A binding site made mostly of β-strands poses two chemical problems at once. Its exposed backbone needs hydrogen-bond partners, while its side chains mix oily patches with polar and charged groups that are costly to bury unpaired. The site here belongs to a MATH domain-containing protein from the spider Araneus ventricosus, and the binder was a 65-residue miniprotein. All structures and outcomes below were computed, not measured.

Target sequence (possibly one domain of the protein): MAEASENRMVDIARDVDLGNSAHKFSYSFKLLNLRMTEPWTFRKKFSTGCESGPSSWSCEMVFHKVEDNGKVSFPVTIKRTDSGSNGLDVVVNPQIRDDFGRNLSERWVLQGGSILGGDAITRILEADFSNTEEGFCLILEFQVQIFIFVSSCHSPSTV

Starting binder: SNLDNYVAFVLGNTVYVMDEDGNIVFSVPVKGYSSFSEEPKLRFIDDETLEVETDGRIFLLKRVQ

Predicted starting complex, target first:
């Protein structure tokens, strides 16, 4: 019996003006049965609406099964897919909450500075559920939110 | 208020603090920060205060009401 990770995804990607400094994108979904043997991959492509220098991105996060010892890893990759030669900053913050509202990823971020077109950055989020008493064995659902920020070409805040 | 679920990051020359719902609750330009400089180090020192260390300088950012 394979119970795949839940893919009820609410796409909340928005281009939010953070004082003309950044574009914000967010995605929310629920995962079931992280103890499954098959990894599940979140994958989304998005583009900024920056008129003078739009950029395109691909975000990928792999949700591996939770090991028998309660440990798990989630590789996060952000790739700039346009061909622009201007450097852009990017931040990815995945937040993983269990049935009790506990944030299992806390303050973890993937941050890349001056990312050029065609470049990619990967970091691995590691979590340890071994200190979750019987609760881990009973926790079957995780709420995931992924926040992504990309610097604006139109209103750079540097110099 | 409790900042255990808040995230801090730098984008351009601005430090941002984001709550668990994705709302920006602090946003402060860091004067003297260079985009070619070392990556700033961010640390919450209590429920309302974020420490930013960059270029050998330390900034304390307090939650704005």
């Amino acid at each position: 019996m394979a119970e795949a990770s839940e893919n009820r995804m609410v796409d909340i990607a928005r281009d939010v003006d953070l004082g003309n400094s950044a574009h914000k994108f967010s995605y929310s979904f629920k995962l079931l049965n992280l103890r499954m043997t098959e990894p599940w991959t979140f994958r989304k492509k998005f583009s900024t609406g920056c008129e003078s220098g739009p950029s395109s991105w691909s975000c990928e996060m792999v949700f591996h099964k939770v090991e028998d010892n309660g440990k798990v890893s989630f590789p996060v990759t952000i790739k700039r897919t346009d061909s622009g030669s201007n450097g852009l900053d990017v931040v990815v913050n995945p937040q993983i909450r269990d049935d009790f509202g506990r944030n299992l990823s806390e303050r973890w971020v993937l941050q890349g500075g001056s990312i050029l077109g065609g470049d990619a950055i990967t970091r691995i989020l590691e979590a340890d559920f071994s200190n979750t008493e019987e609760g881990f064995c009973l926790i079957l659902e995780f709420q995931v939110q992924i926040f992504i920020f990309v610097s604006s070409c139109h209103s750079p805040s540097t110099v | 208020s409790n900042l255990d679920n808040y995230v801090a990051f730098v984008l351009g020359n601005t430090v941002y603090v984001m709550d668990e719902d994705g709302n920006i609750v602090f946003s402060v330009p860091v004067k003297g920060y260079s985009s070619f400089s070392e990556e700033p180090k961010l640390r919450f020192i209590d429920d309302e205060t974020l420490e930013v260390e960059t270029d050998g300088r330390i900034f304390l950012l307090k939650r704005v009401q």

Each trial mutated the working design, the best one so far, and was compared with it.

## Trial 1: N13K + V15L

The binder's Asn13, in a loop, and Val15, in its second strand, had no lasting contact with the target. Mutated together, they gave a better predicted binder, which became the working design. Neither new side chain engaged the target, and binder Leu11 lost its contact with target Val91, so the contacts do not explain the gain.

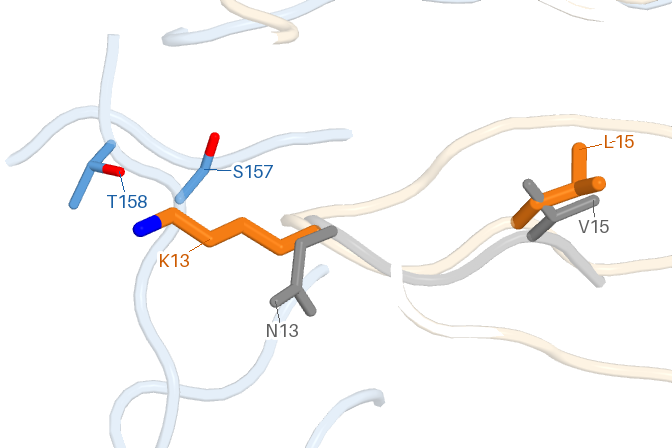
N13K + V15L near target Ser157 and Thr158, with old side chains in gray, new ones in orange and target residues in blue. Dashes in these pictures mark polar contacts in a single prediction; a bond that most other predictions lack is treated as absent in the text.

## Trial 2: L15I + K41I

Leu15 and Lys41, in the binder's second and fourth strands, were both clear of the target. This variant underperformed in silico. The isoleucines made no contacts either, but binder Ile24 slipped away from target Leu18, hinting at an indirect effect.

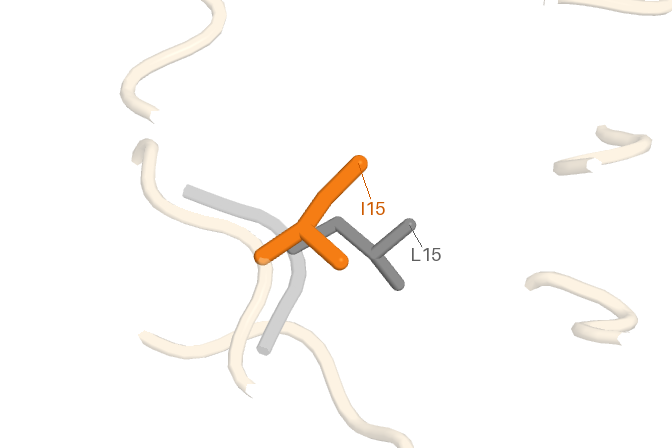
L15I, with no target residue close enough to draw.

## Trial 3: F9L + F36W

Phe9, in the binder's first strand, rested against target Val91 and Phe149, while Phe36, in a loop, lay against target Asp89, Gly112 and Gly113. The mutations were expected to hurt badly, and the binder could no longer be placed reliably. Leucine may have underfilled one spot or tryptophan crowded the other.

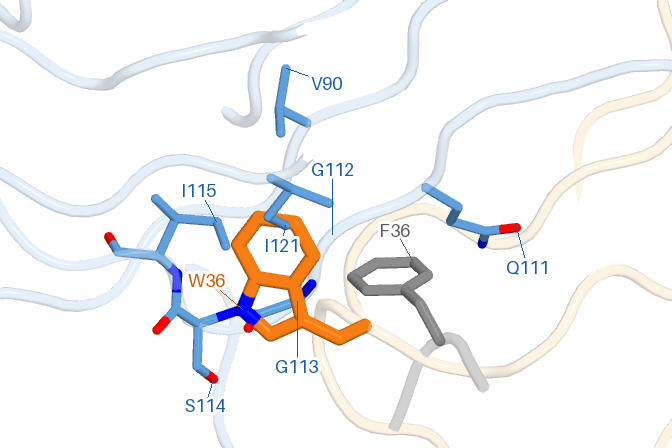
F36W laid onto the earlier design's pose, near target Val90, Gln111, Gly112 and Gly113.

## Trial 4: N5D + S35K

Of these binder loop residues, Asn5 hydrogen-bonded to target Asn103 and Ser35 had no regular partner. The pair came out ahead in the prediction and was carried forward.

Asp5 only brushed target Asn103, and Lys35 grazed target Gln111. Binder Leu3 gained a backbone hydrogen bond to target Arg107, while binder Glu20 and Glu39 lost their links to target Arg97 and Arg123. An acid may suit this arginine-bearing region, though neither mutation can take the credit alone.

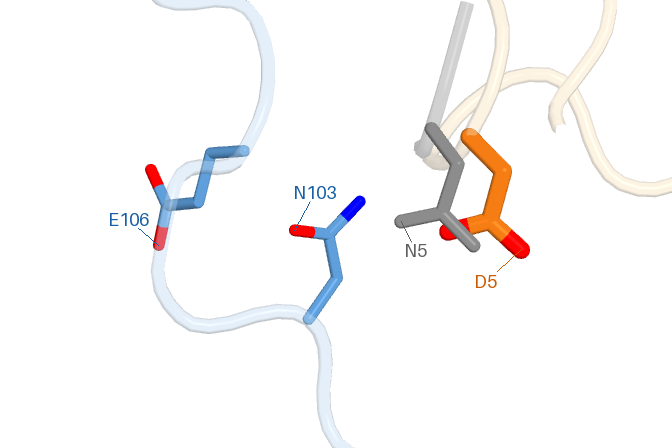
N5D beside target Asn103 and Glu106.

## Trial 5: E20M

The binder's Glu20 sat in a loop, loosely touching target Gln95, Arg97, Gln145 and Phe147. With methionine there, the design was predicted to bind worse. Met20 leaned on target Asn103 and made a backbone hydrogen bond to target Arg97, but these apparently did not make up for removing a negative charge near the arginine.

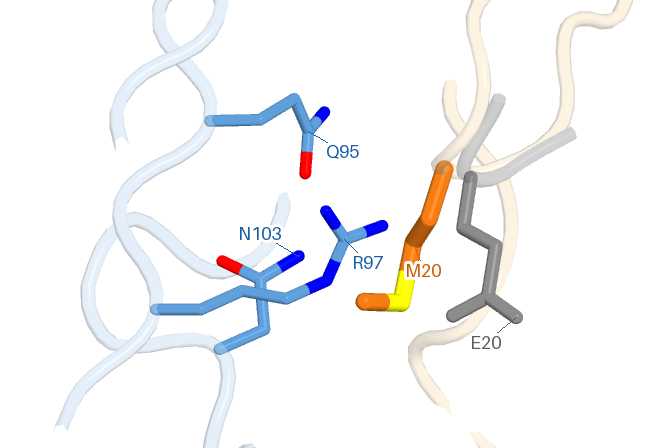
E20M with target Gln95, Arg97 and Asn103.

## Trial 6: V7I + K35Q

Val7, in the binder's first strand, nestled against target Asn93, and Lys35 skimmed target Gln111. The result was a poorer predicted binder.

Ile7 reached both Asn93 and Arg107 on the target, Gln35 had no partner, and binder Tyr33 met target Gln111 and Gly113. However, binder Tyr6 lost its backbone hydrogen bond to target Arg107. The extra bulk at position 7 may have nudged the backbone out of place.

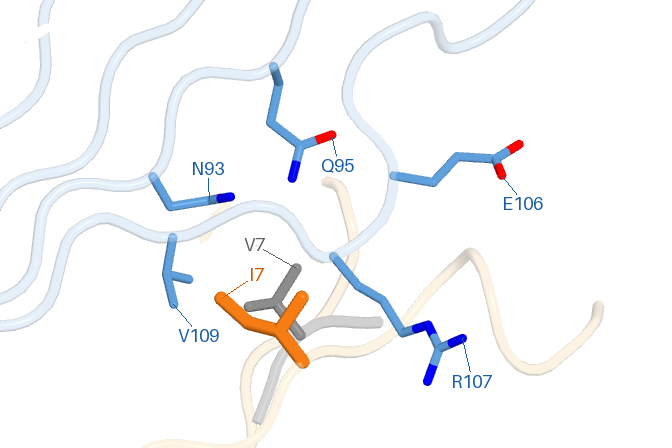
V7I among target Asn93, Gln95, Arg107 and Val109.

## Trial 7: A8P

Ala8 lay in the binder's first strand without any steady hold on the target. Proline outperformed it in silico and joined the working design.

Pro8 itself only grazed target Arg107, but neighbouring Val7 now pressed against that arginine. Proline often disrupts strands because it has no amide hydrogen to donate. Here its ring may have held the backbone in a shape that suited the target.

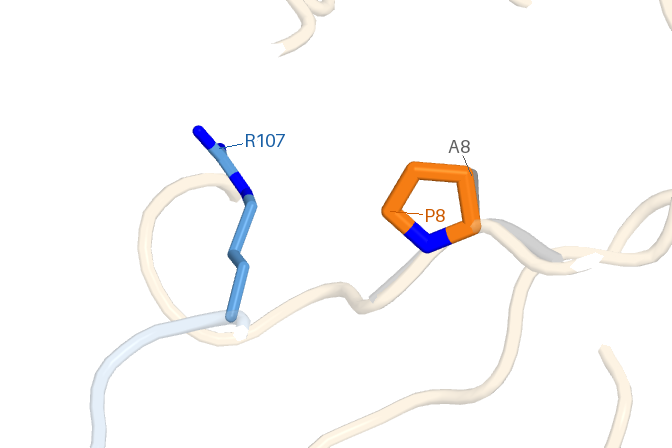
A8P next to target Arg107.

## Trial 8: V7N + Y33V

The binder's Val7 now contacted target Asn93 and Arg107, while its loop residue Tyr33 had no consistent contact. This variant came out far behind in the prediction.

Asn7 made only glancing contacts with target Asn93, Gln95, Arg107 and Trp108, and Val33 made none. A new salt bridge from binder Glu39 to target Arg107 did not compensate. Valine's compact, strand-favoring shape probably suited position 7 better, although Y33V may have contributed.

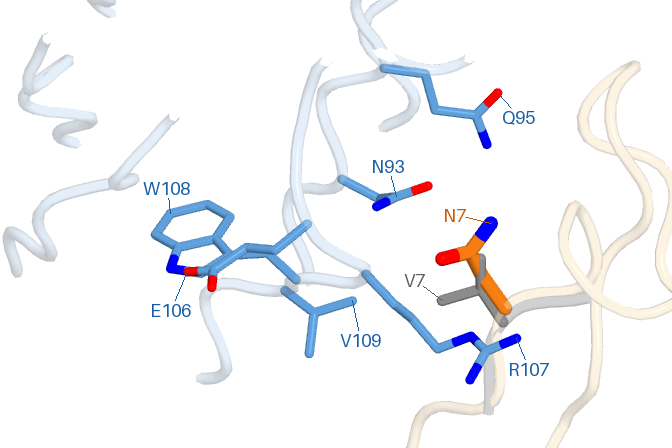
V7N surrounded by target Asn93, Gln95, Arg107 and Trp108.

## Trial 9: L11T + G12N

Leu11, in the binder's first strand, was tucked among target Ala22, Asp89, Val90, Phe149, Val150 and Ser151. Gly12, in the following loop, made a backbone hydrogen bond to target Asp89. Replacing both was expected to hurt greatly.

Thr11 hydrogen-bonded to target Ser151 and Asn12 to target Ser21. These bonds were apparently a poor trade for broad nonpolar contact and the backbone link.

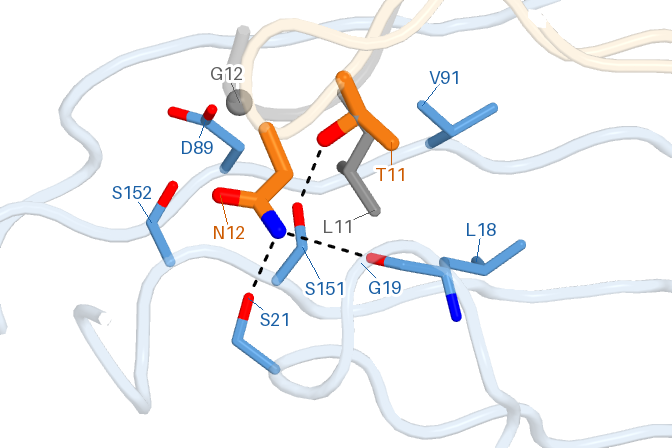
L11T + G12N near target Ser21, Asp89, Val91 and Ser151.

## Trial 10: L11K

This time the binder's Leu11 was changed alone, in its niche beside target Val90, Phe149 and Val150. Lysine made a much poorer predicted binder, with no trustworthy docked position. Even with target Asp89 nearby, burying a charge in this largely nonpolar spot was probably too costly.

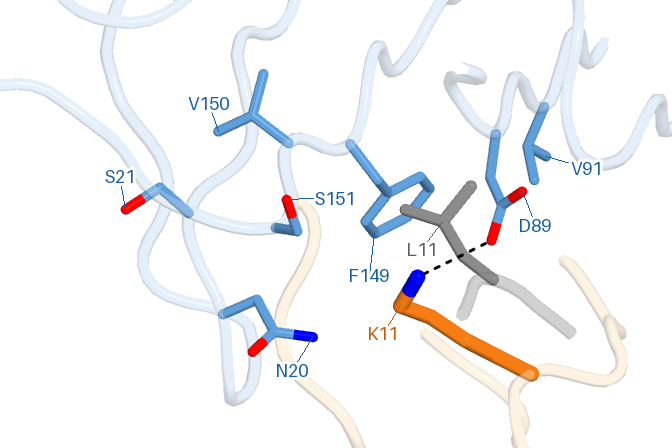
L11K with target Asp89, Val91, Phe149 and Val150.

## Trial 11: Y16F + E20Q

Tyr16, in the binder's second strand, lay against target Leu18 and hydrogen-bonded to target Ser21. Binder Glu20 hovered near target Arg97. The double mutant underperformed in silico.

Phe16 just brushed target Asn20, and Gln20 stayed in loose contact with target Arg97, Gln145 and Phe147. As with E20M, losing the acid may have mattered, but the two mutations cannot be separated here.

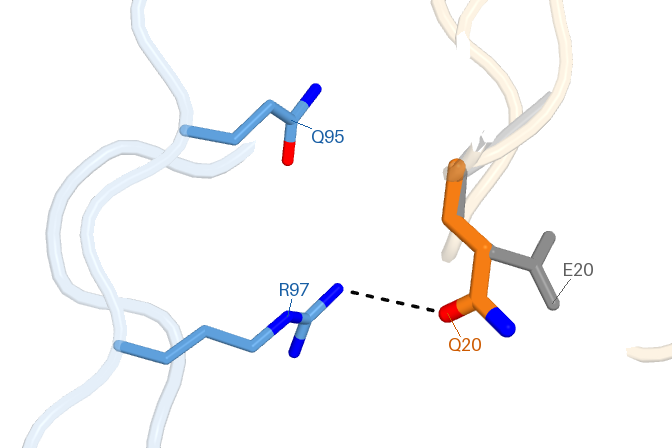
E20Q beside target Gln95 and Arg97.

## Trial 12: F9N + L11I

The binder's Phe9 and Leu11 shared target Phe149, with Phe9 also covering target Val91. The variant was predicted to bind far worse.

The binder took up a different pose, with Asn9 skimming target Gln111 and Ile11 lying against target Gln111, Gly112 and Gly113. This suggests that the original pair helped fix the strand's position on the target.

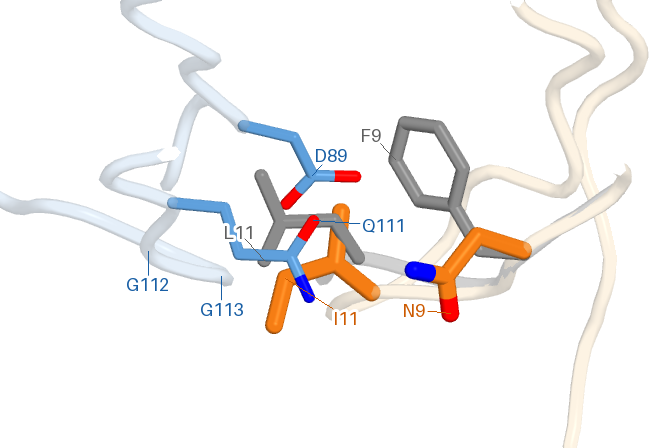
F9N + L11I, with the old binder laid onto the new pose, near target Asp89, Gln111, Gly112 and Gly113.

## Trial 13: D5Q + K13N

In the working design, binder Asp5 by now formed a salt bridge with target Arg97, while Lys13 remained unpartnered. These mutations, the second restoring the starting residue, came out well behind in the prediction.

Neither new residue held on to the target, and binder Glu20 took over the bridge to Arg97. Losing Asp5's charge is a plausible cause, but K13N also undid part of the first trial's change.

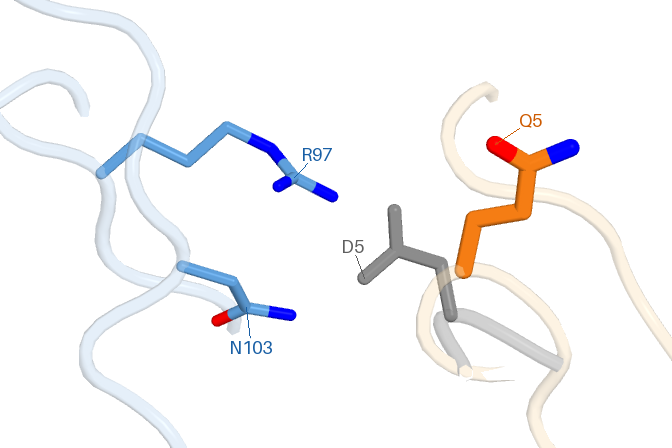
D5Q near target Arg97 and Asn103.

## Trial 14: Y16I + G22W

Binder Tyr16 touched target Leu18 and Ser21, and Gly22, in a loop, made a backbone hydrogen bond to target Lys24. The pair was expected to hurt severely, and no dependable complex emerged. Glycine permits close approach and unusual backbone angles, so the bulky tryptophan is a likely, though unproven, cause.

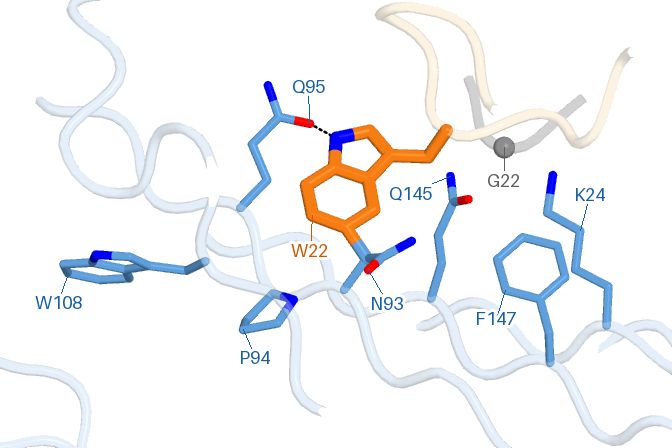
G22W among target Lys24, Asn93, Gln95, Trp108 and Phe147.

## Trial 15: L3Y + Y16F

Leu3, in the binder's opening loop, made a backbone hydrogen bond to target Arg107, and Tyr16 engaged target Leu18 and Ser21. This combination was a far poorer predicted binder.

Tyr3 kept its backbone bond, but binder Tyr6 lost its own to the same arginine, and Phe16 only grazed target Ser21. Binder Glu20 and Glu39 gained salt bridges to target Arg97 and Arg107, to no avail. A disturbed opening loop may have been part of the cost.

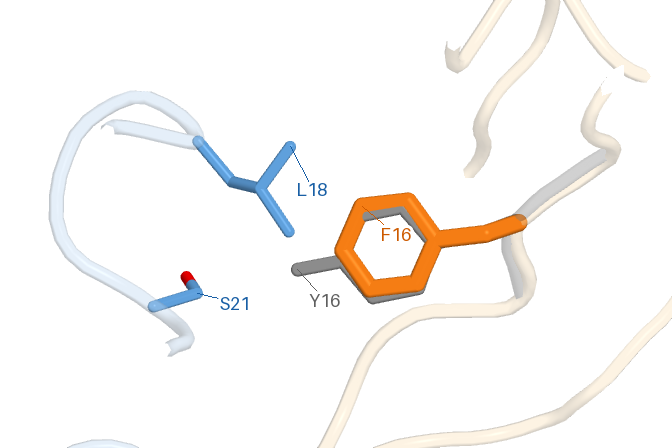
Y16F beside target Leu18 and Ser21.

## Trial 16: Y16N

Here the binder's Tyr16, with its contacts to target Leu18 and Ser21, was replaced alone. The prediction was essentially unchanged, and the working design kept tyrosine.

Asn16 had no stable contact, binder Val7 let go of target Arg107, and binder Glu39 paired with that arginine. Tyr16's contacts therefore seemed dispensable, which points toward the accompanying mutations in the earlier trials at this position, without clearing phenylalanine or isoleucine.

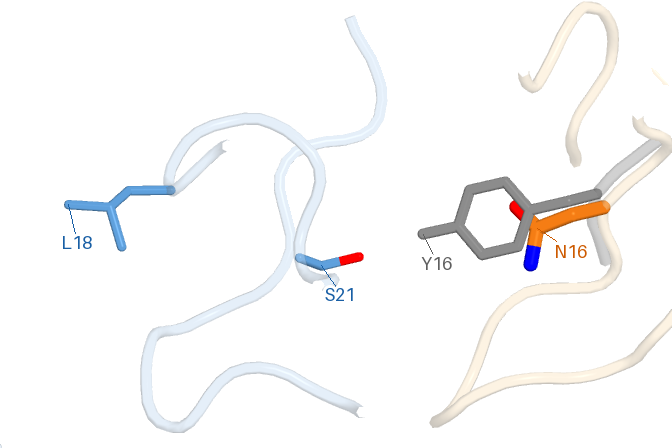
Y16N with target Leu18 and Ser21.

## Trial 17: D21G

The binder's Asp21, in a loop, lightly touched target Lys24 and Phe147. Glycine performed about equally in silico and was not adopted. It kept the same faint contacts, suggesting that the acidic side chain added little.

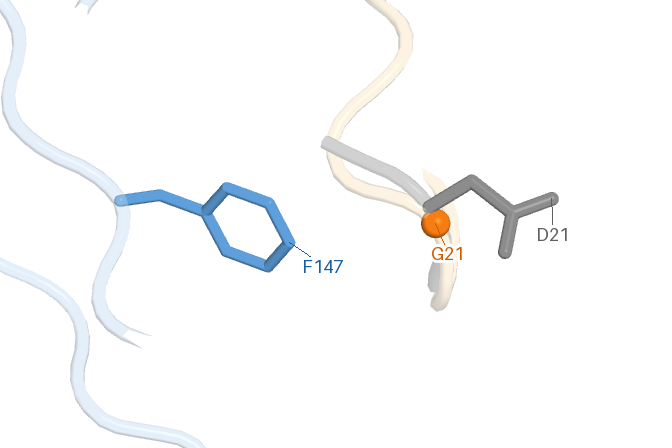
D21G near target Phe147.

## Trial 18: L11M

Binder Leu11 filled the niche running from target Ala22 to Phe149 and Ser151. Methionine was predicted to bind worse, though the penalty was smaller than with lysine.

Met11 kept target Asp89, Val90, Phe149 and Val150 and added Val91, but lost Ala22 and Ser151. Its oily character probably suited the site, while its flexible, unbranched shape fitted less well.

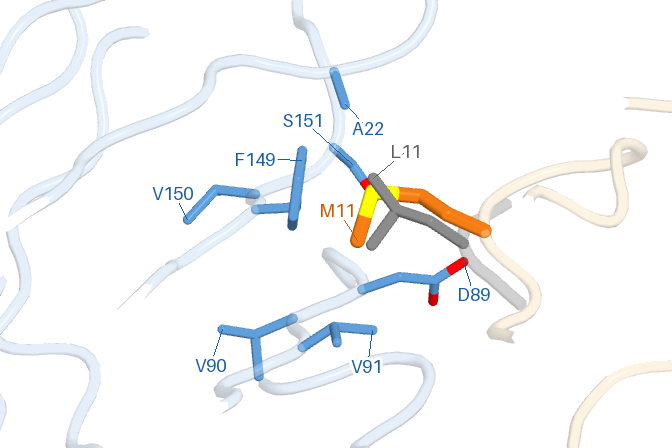
L11M among target Ala22, Asp89, Val90, Val91, Phe149, Val150 and Ser151.

## Trial 19: K13A + D19E

Neither Lys13 nor Asp19, both in binder loops, had a persistent target contact. The variant underperformed by a wide margin in silico, and its placement on the target became uncertain. Contacts offer no explanation, although both variants that removed Lys13 fared badly, each with a second mutation.

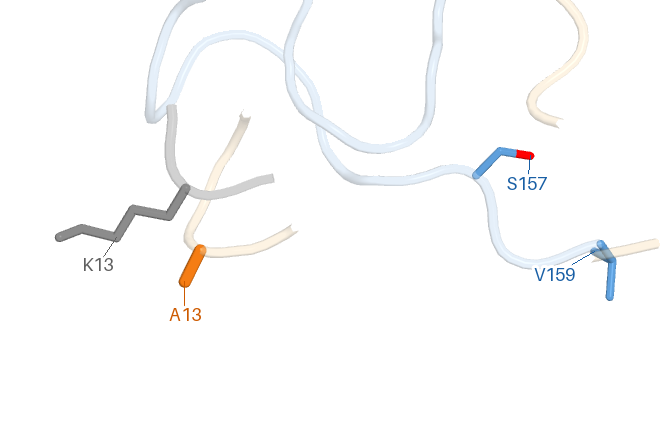
K13A near target Ser157 and Val159.

## The resulting design

The best design overall came from trial 7 and carried N5D + A8P + N13K + V15L + S35K. It was a far better predicted binder than the start, with a confidently modelled interface.

Final binder: SNLDDYVPFVLGKTLYVMDEDGNIVFSVPVKGYSKFSEEPKLRFIDDETLEVETDGRIFLLKRVQ

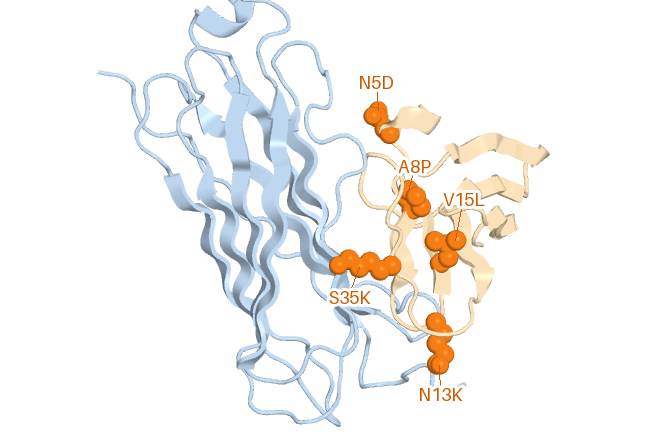
The final complex, with the target in pale blue, the binder in pale orange and side chains that differ from the start as orange spheres.

The predictions favored a nonpolar first strand in the binder, with compact Val7 against target Asn93 and Arg107, aromatic Phe9 over target Val91 and Phe149, and Leu11 in the niche beside Phe149. Leucine's shape seemed to matter, since even methionine fell short. Binder Met18 and Ile24 also covered target Phe149, though neither was tested.

Backbone hydrogen bonds framed this patch, joining binder Leu3 and Tyr6 to target Arg107, Val10 to Gln111, Gly12 to Asp89 and Gly22 to Lys24. The predictions favored proline at binder position 8 and, less certainly, acids at 5 and 20 near target Arg97 and lysine at 13. Positions 16 and 21 each tolerated a smaller residue.

They disfavored a buried charge at binder position 11 and, in paired mutations, polar residues at 7, 9 or 11 and side chains in place of Gly12 or Gly22. New salt bridges elsewhere did not rescue variants that disturbed this core.